The site on the acetolactate synthase small subunit from the TACK group posed a problem of mixed chemistry. Aliphatic side chains lay among acidic and basic ones across strands, a helix and a loop, so a binder had to cover nonpolar surface while accommodating the charges beside it. A nanobody was mutated against this site, and each mutant was compared with the incumbent, the best design up to that point. All structures and binding effects were inferred by computation, and none was observed experimentally.

Target sequence: MERVLSVRAFGGLDQLLRVVNALRRGRAEVRGFEVRFIGKEIVALIRVDGGSEEIKWVAKKIYSLPEVKSVDLIENELLENPILG

Starting nanobody: QVQLQESGGGLVQPGGSLRLSCAASGFTLNSGTMSWVRQAPGEGREWVSYIILIIGGTYYADSVKGRFTIARDNVKNTLYLLMDSLKSDDTAVYYCARYRNLVDRYGNVKPFDVWGQGTQVTVSS

Computed backbone of the complex, before any changes:
């Protein structure tokens, strides 16, 4: 199952390396990785492939990094059929 | 206190144009998804357009593709819907909404949405 994690964090290359290390330690496969440096923040889009527990584990580890401000999960359902309120 | 406030609706003739605005407060346009959703009288809500804020990717329902454009202005913290070639079928209340699938400290995903009050668009011949 392929998912996209959207990560916003304060910092630069050192903080990016911590995110990459969390990905490396997990069992989810990284299929894509885009990073932008915007002011004092990094914004990363990470395409991961794995079971729900492997993706949950990686998301949790990234969330727990001290410089990370948010983690969002972007699912295909939002791209195709937004949920009616 | 995340809030969304729509404006710019009104009465317009078929073939005309309108620009809807959605002013955001309490957050910046840097994560999650924002969308426009419309509701015609007596009908359910219909998805119109959305933008994935982090990448800027834009998406449209087939019924509006080529006629509507979603855009954002990060300086004004405002989302727009530029509507061209309006038809009577476009008559509806238009809502701005923000969606996030927030990951929490346990790795669980918690859906979160905020809606504005809506702005009426009437296209009459």
């Amino acid at each position: 199952m392929e998912r996209v994690l959207s990560v916003r964090a304060f910092g630069g290359l050192d903080q990016l390396l911590r995110v990459v290390n969390a990905l490396r330690r997990g069992r989810a496969e990284v299929r894509g990785f885009e990073v932008r440096f915007i002011g004092k923040e990094i914004v990363a889009l990470i395409r991961v492939d794995g079971g729900s527990e492997e993706i949950k584990w990686v998301a949790k580890k990234i969330y727990s990094l001290p410089e990370v401000k948010s983690v969002d999960l972007i699912e295909n359902e939002l791209l195709e059929n937004p949920i009616l309120g | 206190q995340v809030q969304l406030q729509e404006s710019g609706g009104g009465l317009v003739q078929p073939g005309g144009s309108l620009r809807l605005s959605c002013a955001a407060s309490g957050f910046t346009l840097n994560s999650g998804t924002m969308s426009w959703v419309r509701q015609a009288p007596g009908e359910g809500r219909e998805w119109v357009s959305y933008i994935i804020l982090i990448i800027g990717g834009t998406y449209y329902a087939d019924s509006v593709k080529g006629r509507f454009t979603i855009a954002r202005d990060n300086v004004k913290n405002t989302l727009y819907l530029l509507m061209d070639s309006l038809k009577s079928d476009d008559t509806a209340v238009y809502y701005c909404a923000r969606y996030r699938n927030l990951v929490d400290r346990y790795g669980n995903v918690k859906p979160f949405d905020v809606w504005g009050q809506g702005t009426q668009v009437t296209v009459s011949s």

Residues were numbered sequentially along each chain, without an antibody numbering scheme. Those not assigned to the target belong to the nanobody.

Arg100 to Pro, in CDR3, was predicted to cause a large loss of affinity. The arginine had formed a salt bridge with target Asp72, whereas the mutant could not be placed reliably on the target. Proline removes the charge and restricts the backbone, and either effect could have been responsible.

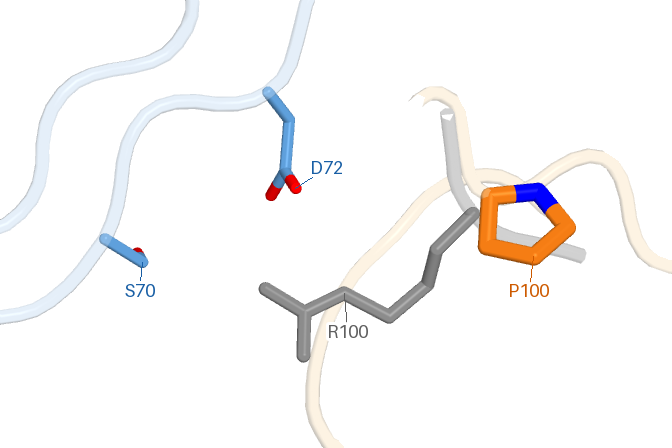
Arg100 to Pro beside target Ser70 and Asp72, with the old side chain in gray, the new one in orange and target residues in blue. Only one of the repeated predictions is pictured each time, with dashes for its possible hydrogen bonds; the description keeps to bonds found in a majority of the models.

The binder carrying Arg105 to Asn, also in CDR3, underperformed the incumbent in predicted binding. Arg105 had rested against Tyr63 on the target helix. No dependable bound structure emerged for the mutant, so the contacts left the cause unresolved.

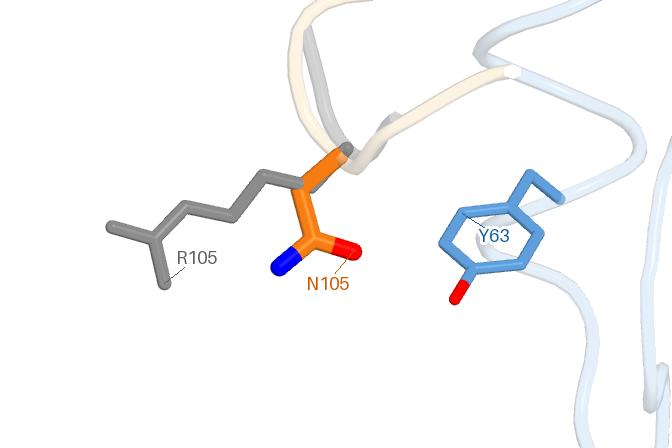
Arg105 to Asn beside target Tyr63.

The affinity of the CDR3 mutant combining Gly107 to Asp with Asn108 to Tyr was estimated to be far below the incumbent's. Gly107 had grazed target Lys56 and Lys60, and Asn108 had hydrogen bonded to the former. The mutant's placement was uncertain. Loss of that bond or of glycine's backbone freedom may have mattered, but the two mutations were not separated.

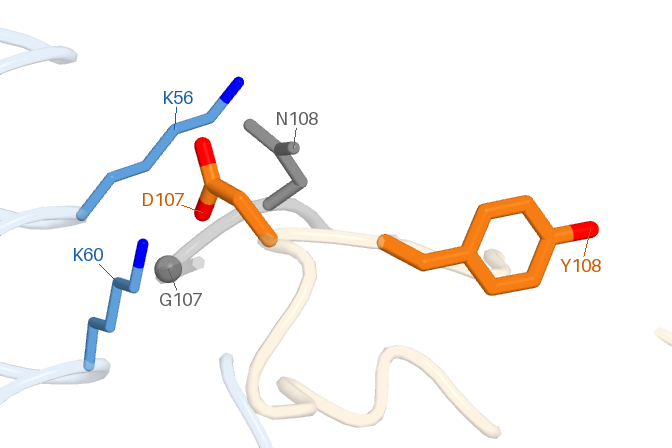
Gly107 to Asp and Asn108 to Tyr near target Lys56 and Lys60.

Following Leu29 to Asp in CDR1 and Ile55 to Phe in CDR2, the complex was computed to be more stable. Leu29 had made no persistent contact, whereas Asp29 formed a salt bridge with target Arg8. Ile55 had reached only target Leu45, but the phenyl ring also covered target Glu34, Val35, Arg36, Val43 and Ala44. The binder shifted, and Tyr50 lost its hydrogen bonds to the target backbone. Both the charge pair and the wider burial plausibly contributed, and the mutations were carried forward together.

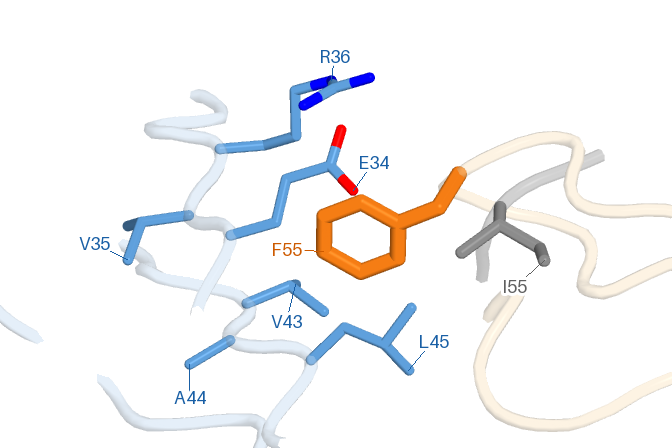
Ile55 to Phe among target Glu34, Val35, Arg36, Val43, Ala44 and Leu45.

For the binder carrying Asp104 to Leu in CDR3, modelled association was strongly disfavored relative to the new incumbent. Asp104 had only skimmed target Tyr63, and the mutant had no well-defined binding mode. So marginal a contact did not explain the loss, although the aspartate may have helped to shape the loop.

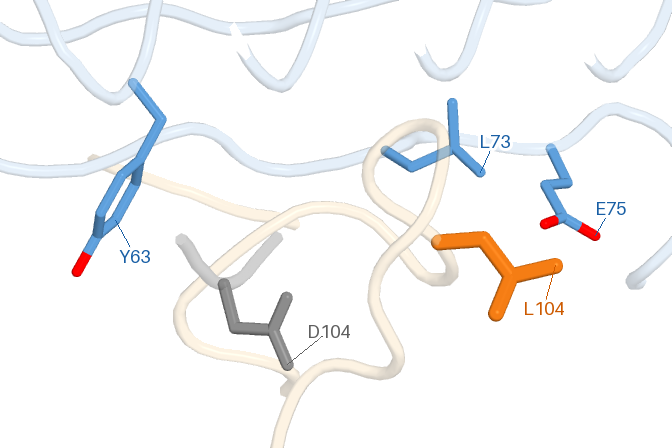
Asp104 to Leu, laid onto the earlier design's pose, with target Tyr63, Leu73 and Glu75.

If adopted, Arg105 to Asp was expected to roughly match the incumbent in binding. The arginine's packing against target Tyr63 gave way to glancing contacts with target Lys60 and Tyr63. Tolerance of a charge reversal suggested that positive charge was unnecessary here, and left the asparagine result in the starting design unexplained. Arg105 was retained.

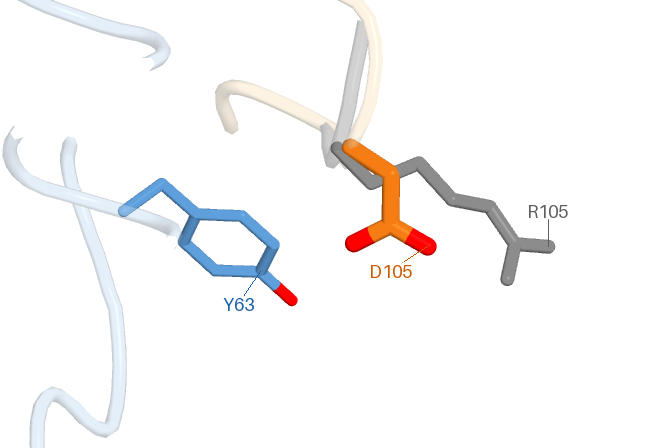
Arg105 to Asp beside target Tyr63.

Gly57 to Tyr in CDR2, together with Val103 to Phe in CDR3, gave a predicted gain in affinity. Where glycine had made no lasting contact, Tyr57 hydrogen bonded to target Glu34 and lay against target Leu45. Phe103 kept the valine's contacts with target Ala59 and Val71, including a backbone hydrogen bond to the latter, and added target Leu5, Asp72 and Leu73. Either ring could have helped by burying more surface, and both entered the incumbent.

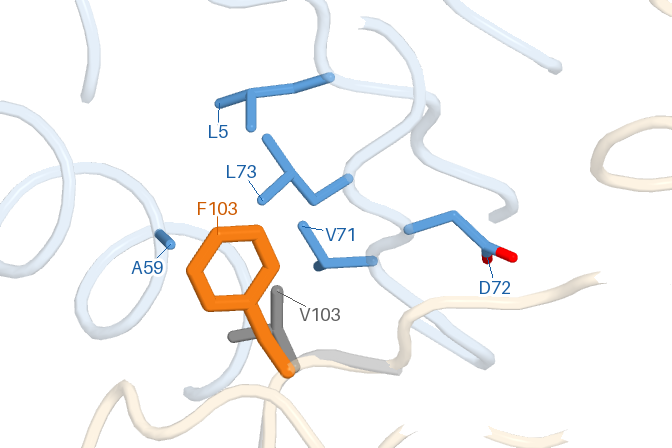
Val103 to Phe among target Leu5, Ala59, Val71, Asp72 and Leu73.

The binder carrying Tyr50 to Leu in CDR2 outperformed that incumbent in computed binding. Tyr50, already without its original hydrogen bonds, had touched target Leu78 and Leu79, whereas Leu50 met target Asn76 and Leu79. Framework Trp47 gained contact with target Asn76 and Leu78, as did Ile52 with target Ile83. The smaller side chain may have let the target loop settle against these neighbors. Leu50 was carried forward.

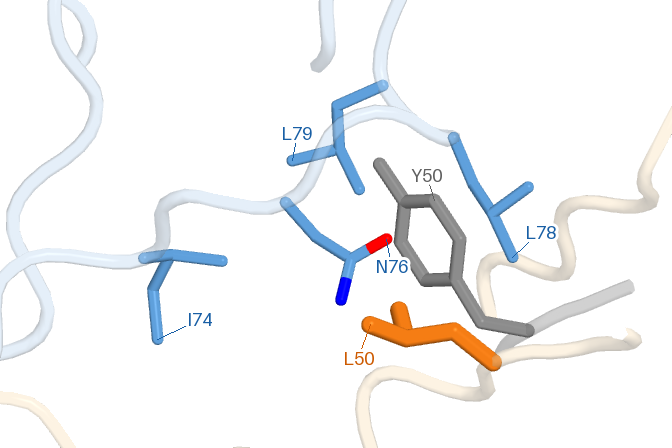
Tyr50 to Leu near target Ile74, Asn76, Leu78 and Leu79.

The affinity of the Arg100 to Ser mutant was estimated to be much lower than the incumbent's. Arginine had supplied a hydrogen bond to target Ser70 as well as the salt bridge with target Asp72, while serine offered only a hydrogen bond to that aspartate. A short, neutral donor was apparently a poor substitute for a long, cationic side chain.

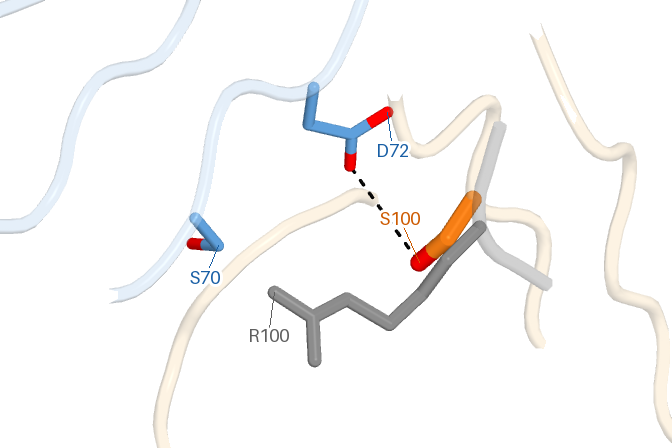
Arg100 to Ser beside target Ser70 and Asp72.

After Phe55 to Leu and Tyr57 to Glu, the modelled complex was far less stable. Of the phenyl ring's partners, Leu55 kept only target Leu45. Glu57 formed a salt bridge with target Arg47 but put a negative charge near target Glu34, the tyrosine's hydrogen bond partner. It also gave up the tyrosine's packing against target Leu45, Ile83 and Leu84. Reduced burial and repulsion may both have contributed.

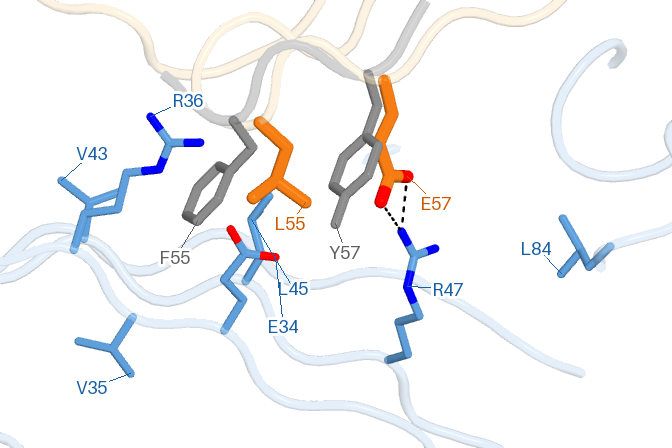
Phe55 to Leu and Tyr57 to Glu with target Glu34, Arg36, Leu45 and Arg47.

With Phe55 to Leu alone, predicted association was again strongly disfavored relative to the incumbent. Leucine reached target Glu34, Arg36 and Leu45 but lost target Val35, Val43 and Ala44. This mutation thus sufficed for a large loss, suggesting that a broad, flat ring suited these strands better than a branched aliphatic group.

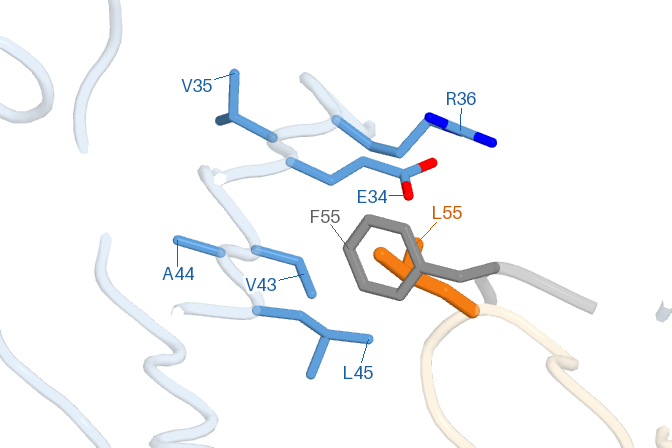
Phe55 to Leu among target Glu34, Val35, Arg36, Val43, Ala44 and Leu45.

Set against Thr33 to Trp in CDR1 combined with Arg100 to His, the incumbent was expected to remain much the better binder. Trp33 kept the threonine's contact with target Ile74 and added target Asn76. His100 hydrogen bonded to target Asp72 but lacked the salt bridge and the bond to target Ser70. The result fitted the other losses at position 100, although a penalty from the bulky tryptophan could not be excluded.

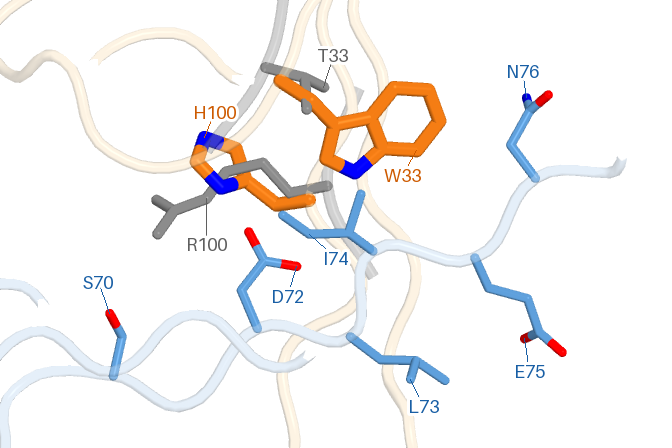
Thr33 to Trp and Arg100 to His with target Ser70, Asp72, Ile74 and Asn76.

Ser31 to Asp in CDR1, paired with Asn101 to Val in CDR3, was predicted to reduce affinity. Ser31 had made only faint contacts, whereas Asp31 formed a salt bridge with target Arg8, against which Asp29 no longer packed. At position 101, packing and backbone hydrogen bonding moved from target Leu73 to target Asp72, and the binder shifted. This rearrangement may have outweighed the new charge pair, but neither mutation was tested alone.

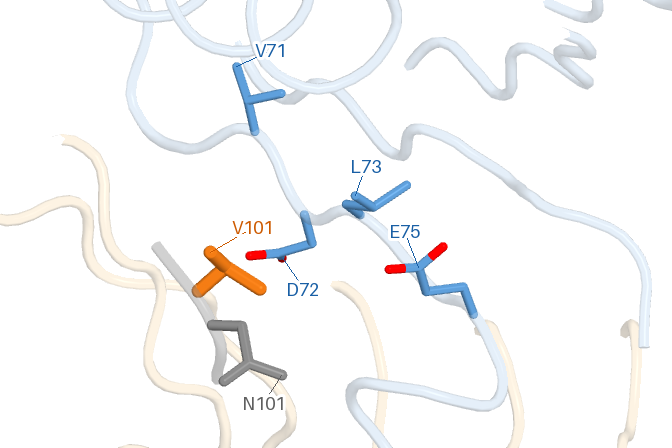
Asn101 to Val beside target Val71, Asp72, Leu73 and Glu75.

The binder carrying Tyr59 to Leu in CDR2 fell far short of the incumbent in modelled binding. The tyrosine had lain against target Leu78, Leu79 and Ile83, whereas leucine merely brushed target Ile74 and Leu79. The binder moved, and Trp47 lost contact with target Asn76 and Glu77. The ring's reach probably helped to hold this nonpolar stretch of the target loop.

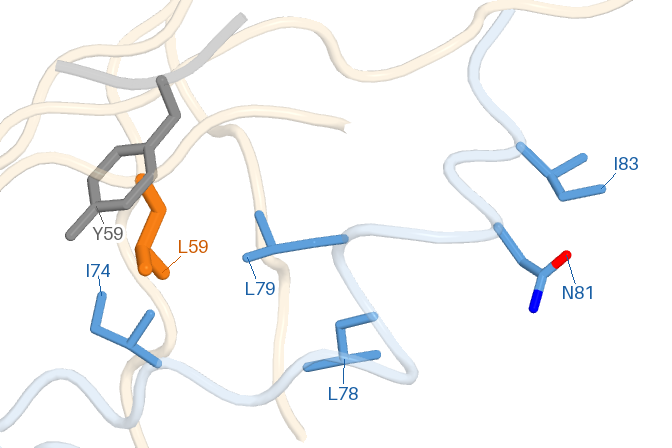
Tyr59 to Leu near target Ile74, Leu78, Leu79, Asn81 and Ile83.

The estimated affinity of the Phe103 to Ile mutant was close to the incumbent's. Isoleucine gave up target Leu5, Asp72 and Leu73 but preserved the contacts with target Ala59 and Val71, including the backbone hydrogen bond. The ring's extra contacts therefore appeared dispensable. This hinted that Tyr57 had contributed to the earlier joint gain, though no mutant isolated it. Phe103 was retained.

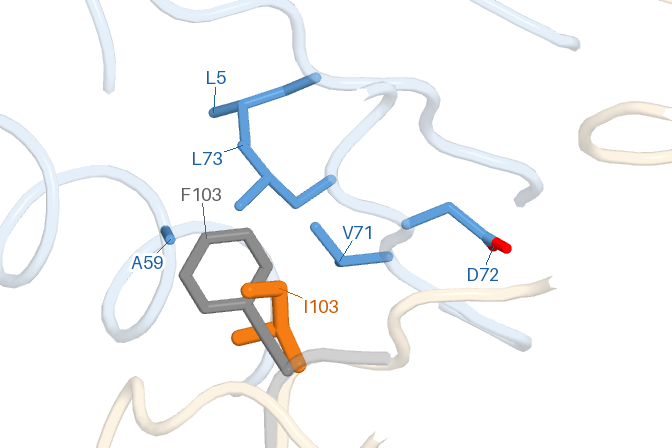
Phe103 to Ile among target Leu5, Ala59, Val71, Asp72 and Leu73.

Following Leu50 to Glu and Phe55 to Met, the complex was predicted to be less stable. Glu50 stayed against target Asn76 but exchanged target Leu79 for Leu78, bringing a carboxylate next to nonpolar surface. Met55 kept much of the ring's footprint but missed target Val35 and Ala44. Either the cost of desolvating the charge or the reduced coverage could have accounted for the decline.

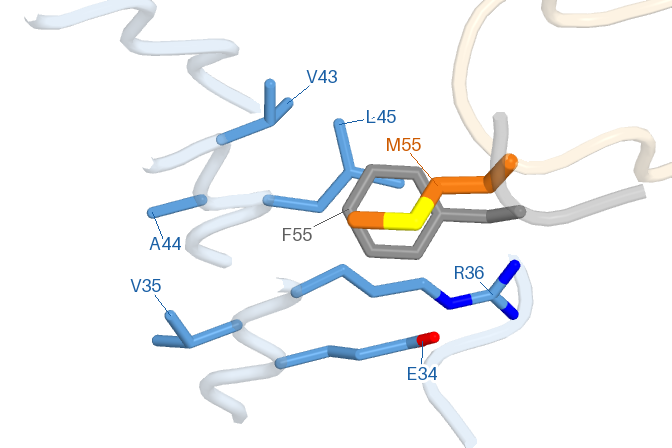
Phe55 to Met among target Glu34, Val35, Arg36, Val43, Ala44 and Leu45.

For the binder carrying Phe55 to Met and Phe103 to Val, computed association was heavily disfavored relative to the incumbent. Methionine again missed target Val35 and Ala44, while valine kept only target Ala59 and Val71. Isoleucine had been tolerated at position 103 with those same contacts, which pointed tentatively to position 55, although the smaller valine may have added a cost. The contacts did not explain why this loss exceeded the preceding one.

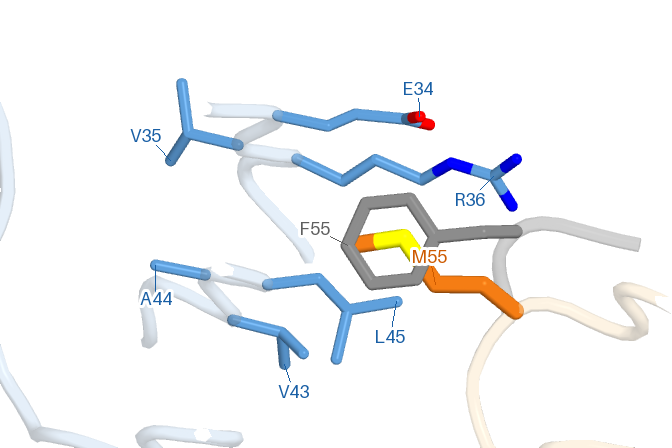
Phe55 to Met, in the mutant also carrying Phe103 to Val, with target Glu34, Val35, Arg36, Val43, Ala44 and Leu45.

The best design overall carried Leu29 to Asp, Tyr50 to Leu, Ile55 to Phe, Gly57 to Tyr and Val103 to Phe. It was predicted to bind far better than the starting nanobody, and its interface was modelled with confidence.

Final sequence: QVQLQESGGGLVQPGGSLRLSCAASGFTDNSGTMSWVRQAPGEGREWVSLIILIFGYTYYADSVKGRFTIARDNVKNTLYLLMDSLKSDDTAVYYCARYRNLFDRYGNVKPFDVWGQGTQVTVSS

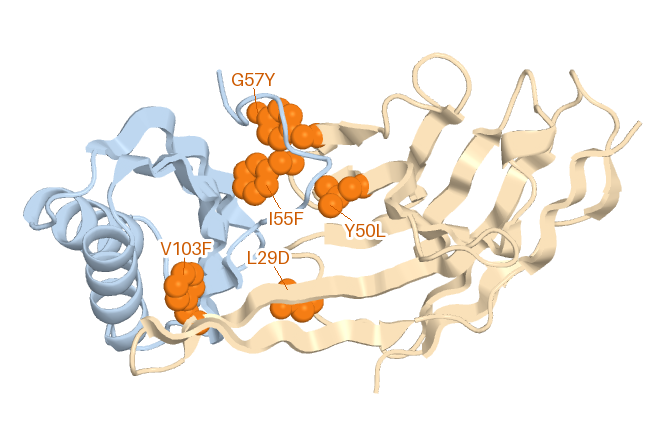
The whole final complex, with the target in pale blue, the binder in pale orange and side chains that differ from the start as orange spheres.

Taken together, the predictions favored an aromatic CDR2 surface combined with a charged anchor in CDR3. The clearest preferences were for Phe55 across the target strands around Val35 and Leu45, Tyr59 against target Leu78, Leu79 and Ile83, and Arg100 paired with target Asp72. Leucine was preferred to tyrosine at position 50, beside the target loop. Asp29 opposite target Arg8 and Tyr57 opposite target Glu34 were supported only in combination with other mutations. Position 103 accepted either phenylalanine or isoleucine, and in the best design it joined Asn101 in backbone hydrogen bonding along the target strand at Val71 and Leu73.

The predictions argued against replacing the rings at positions 55 and 59 with aliphatic side chains, removing the positive charge at position 100, or exchanging Asp104 for leucine. Less directly, they disfavored glutamate at positions 50 and 57, the paired mutations at 31 and 101, and those at 107 and 108.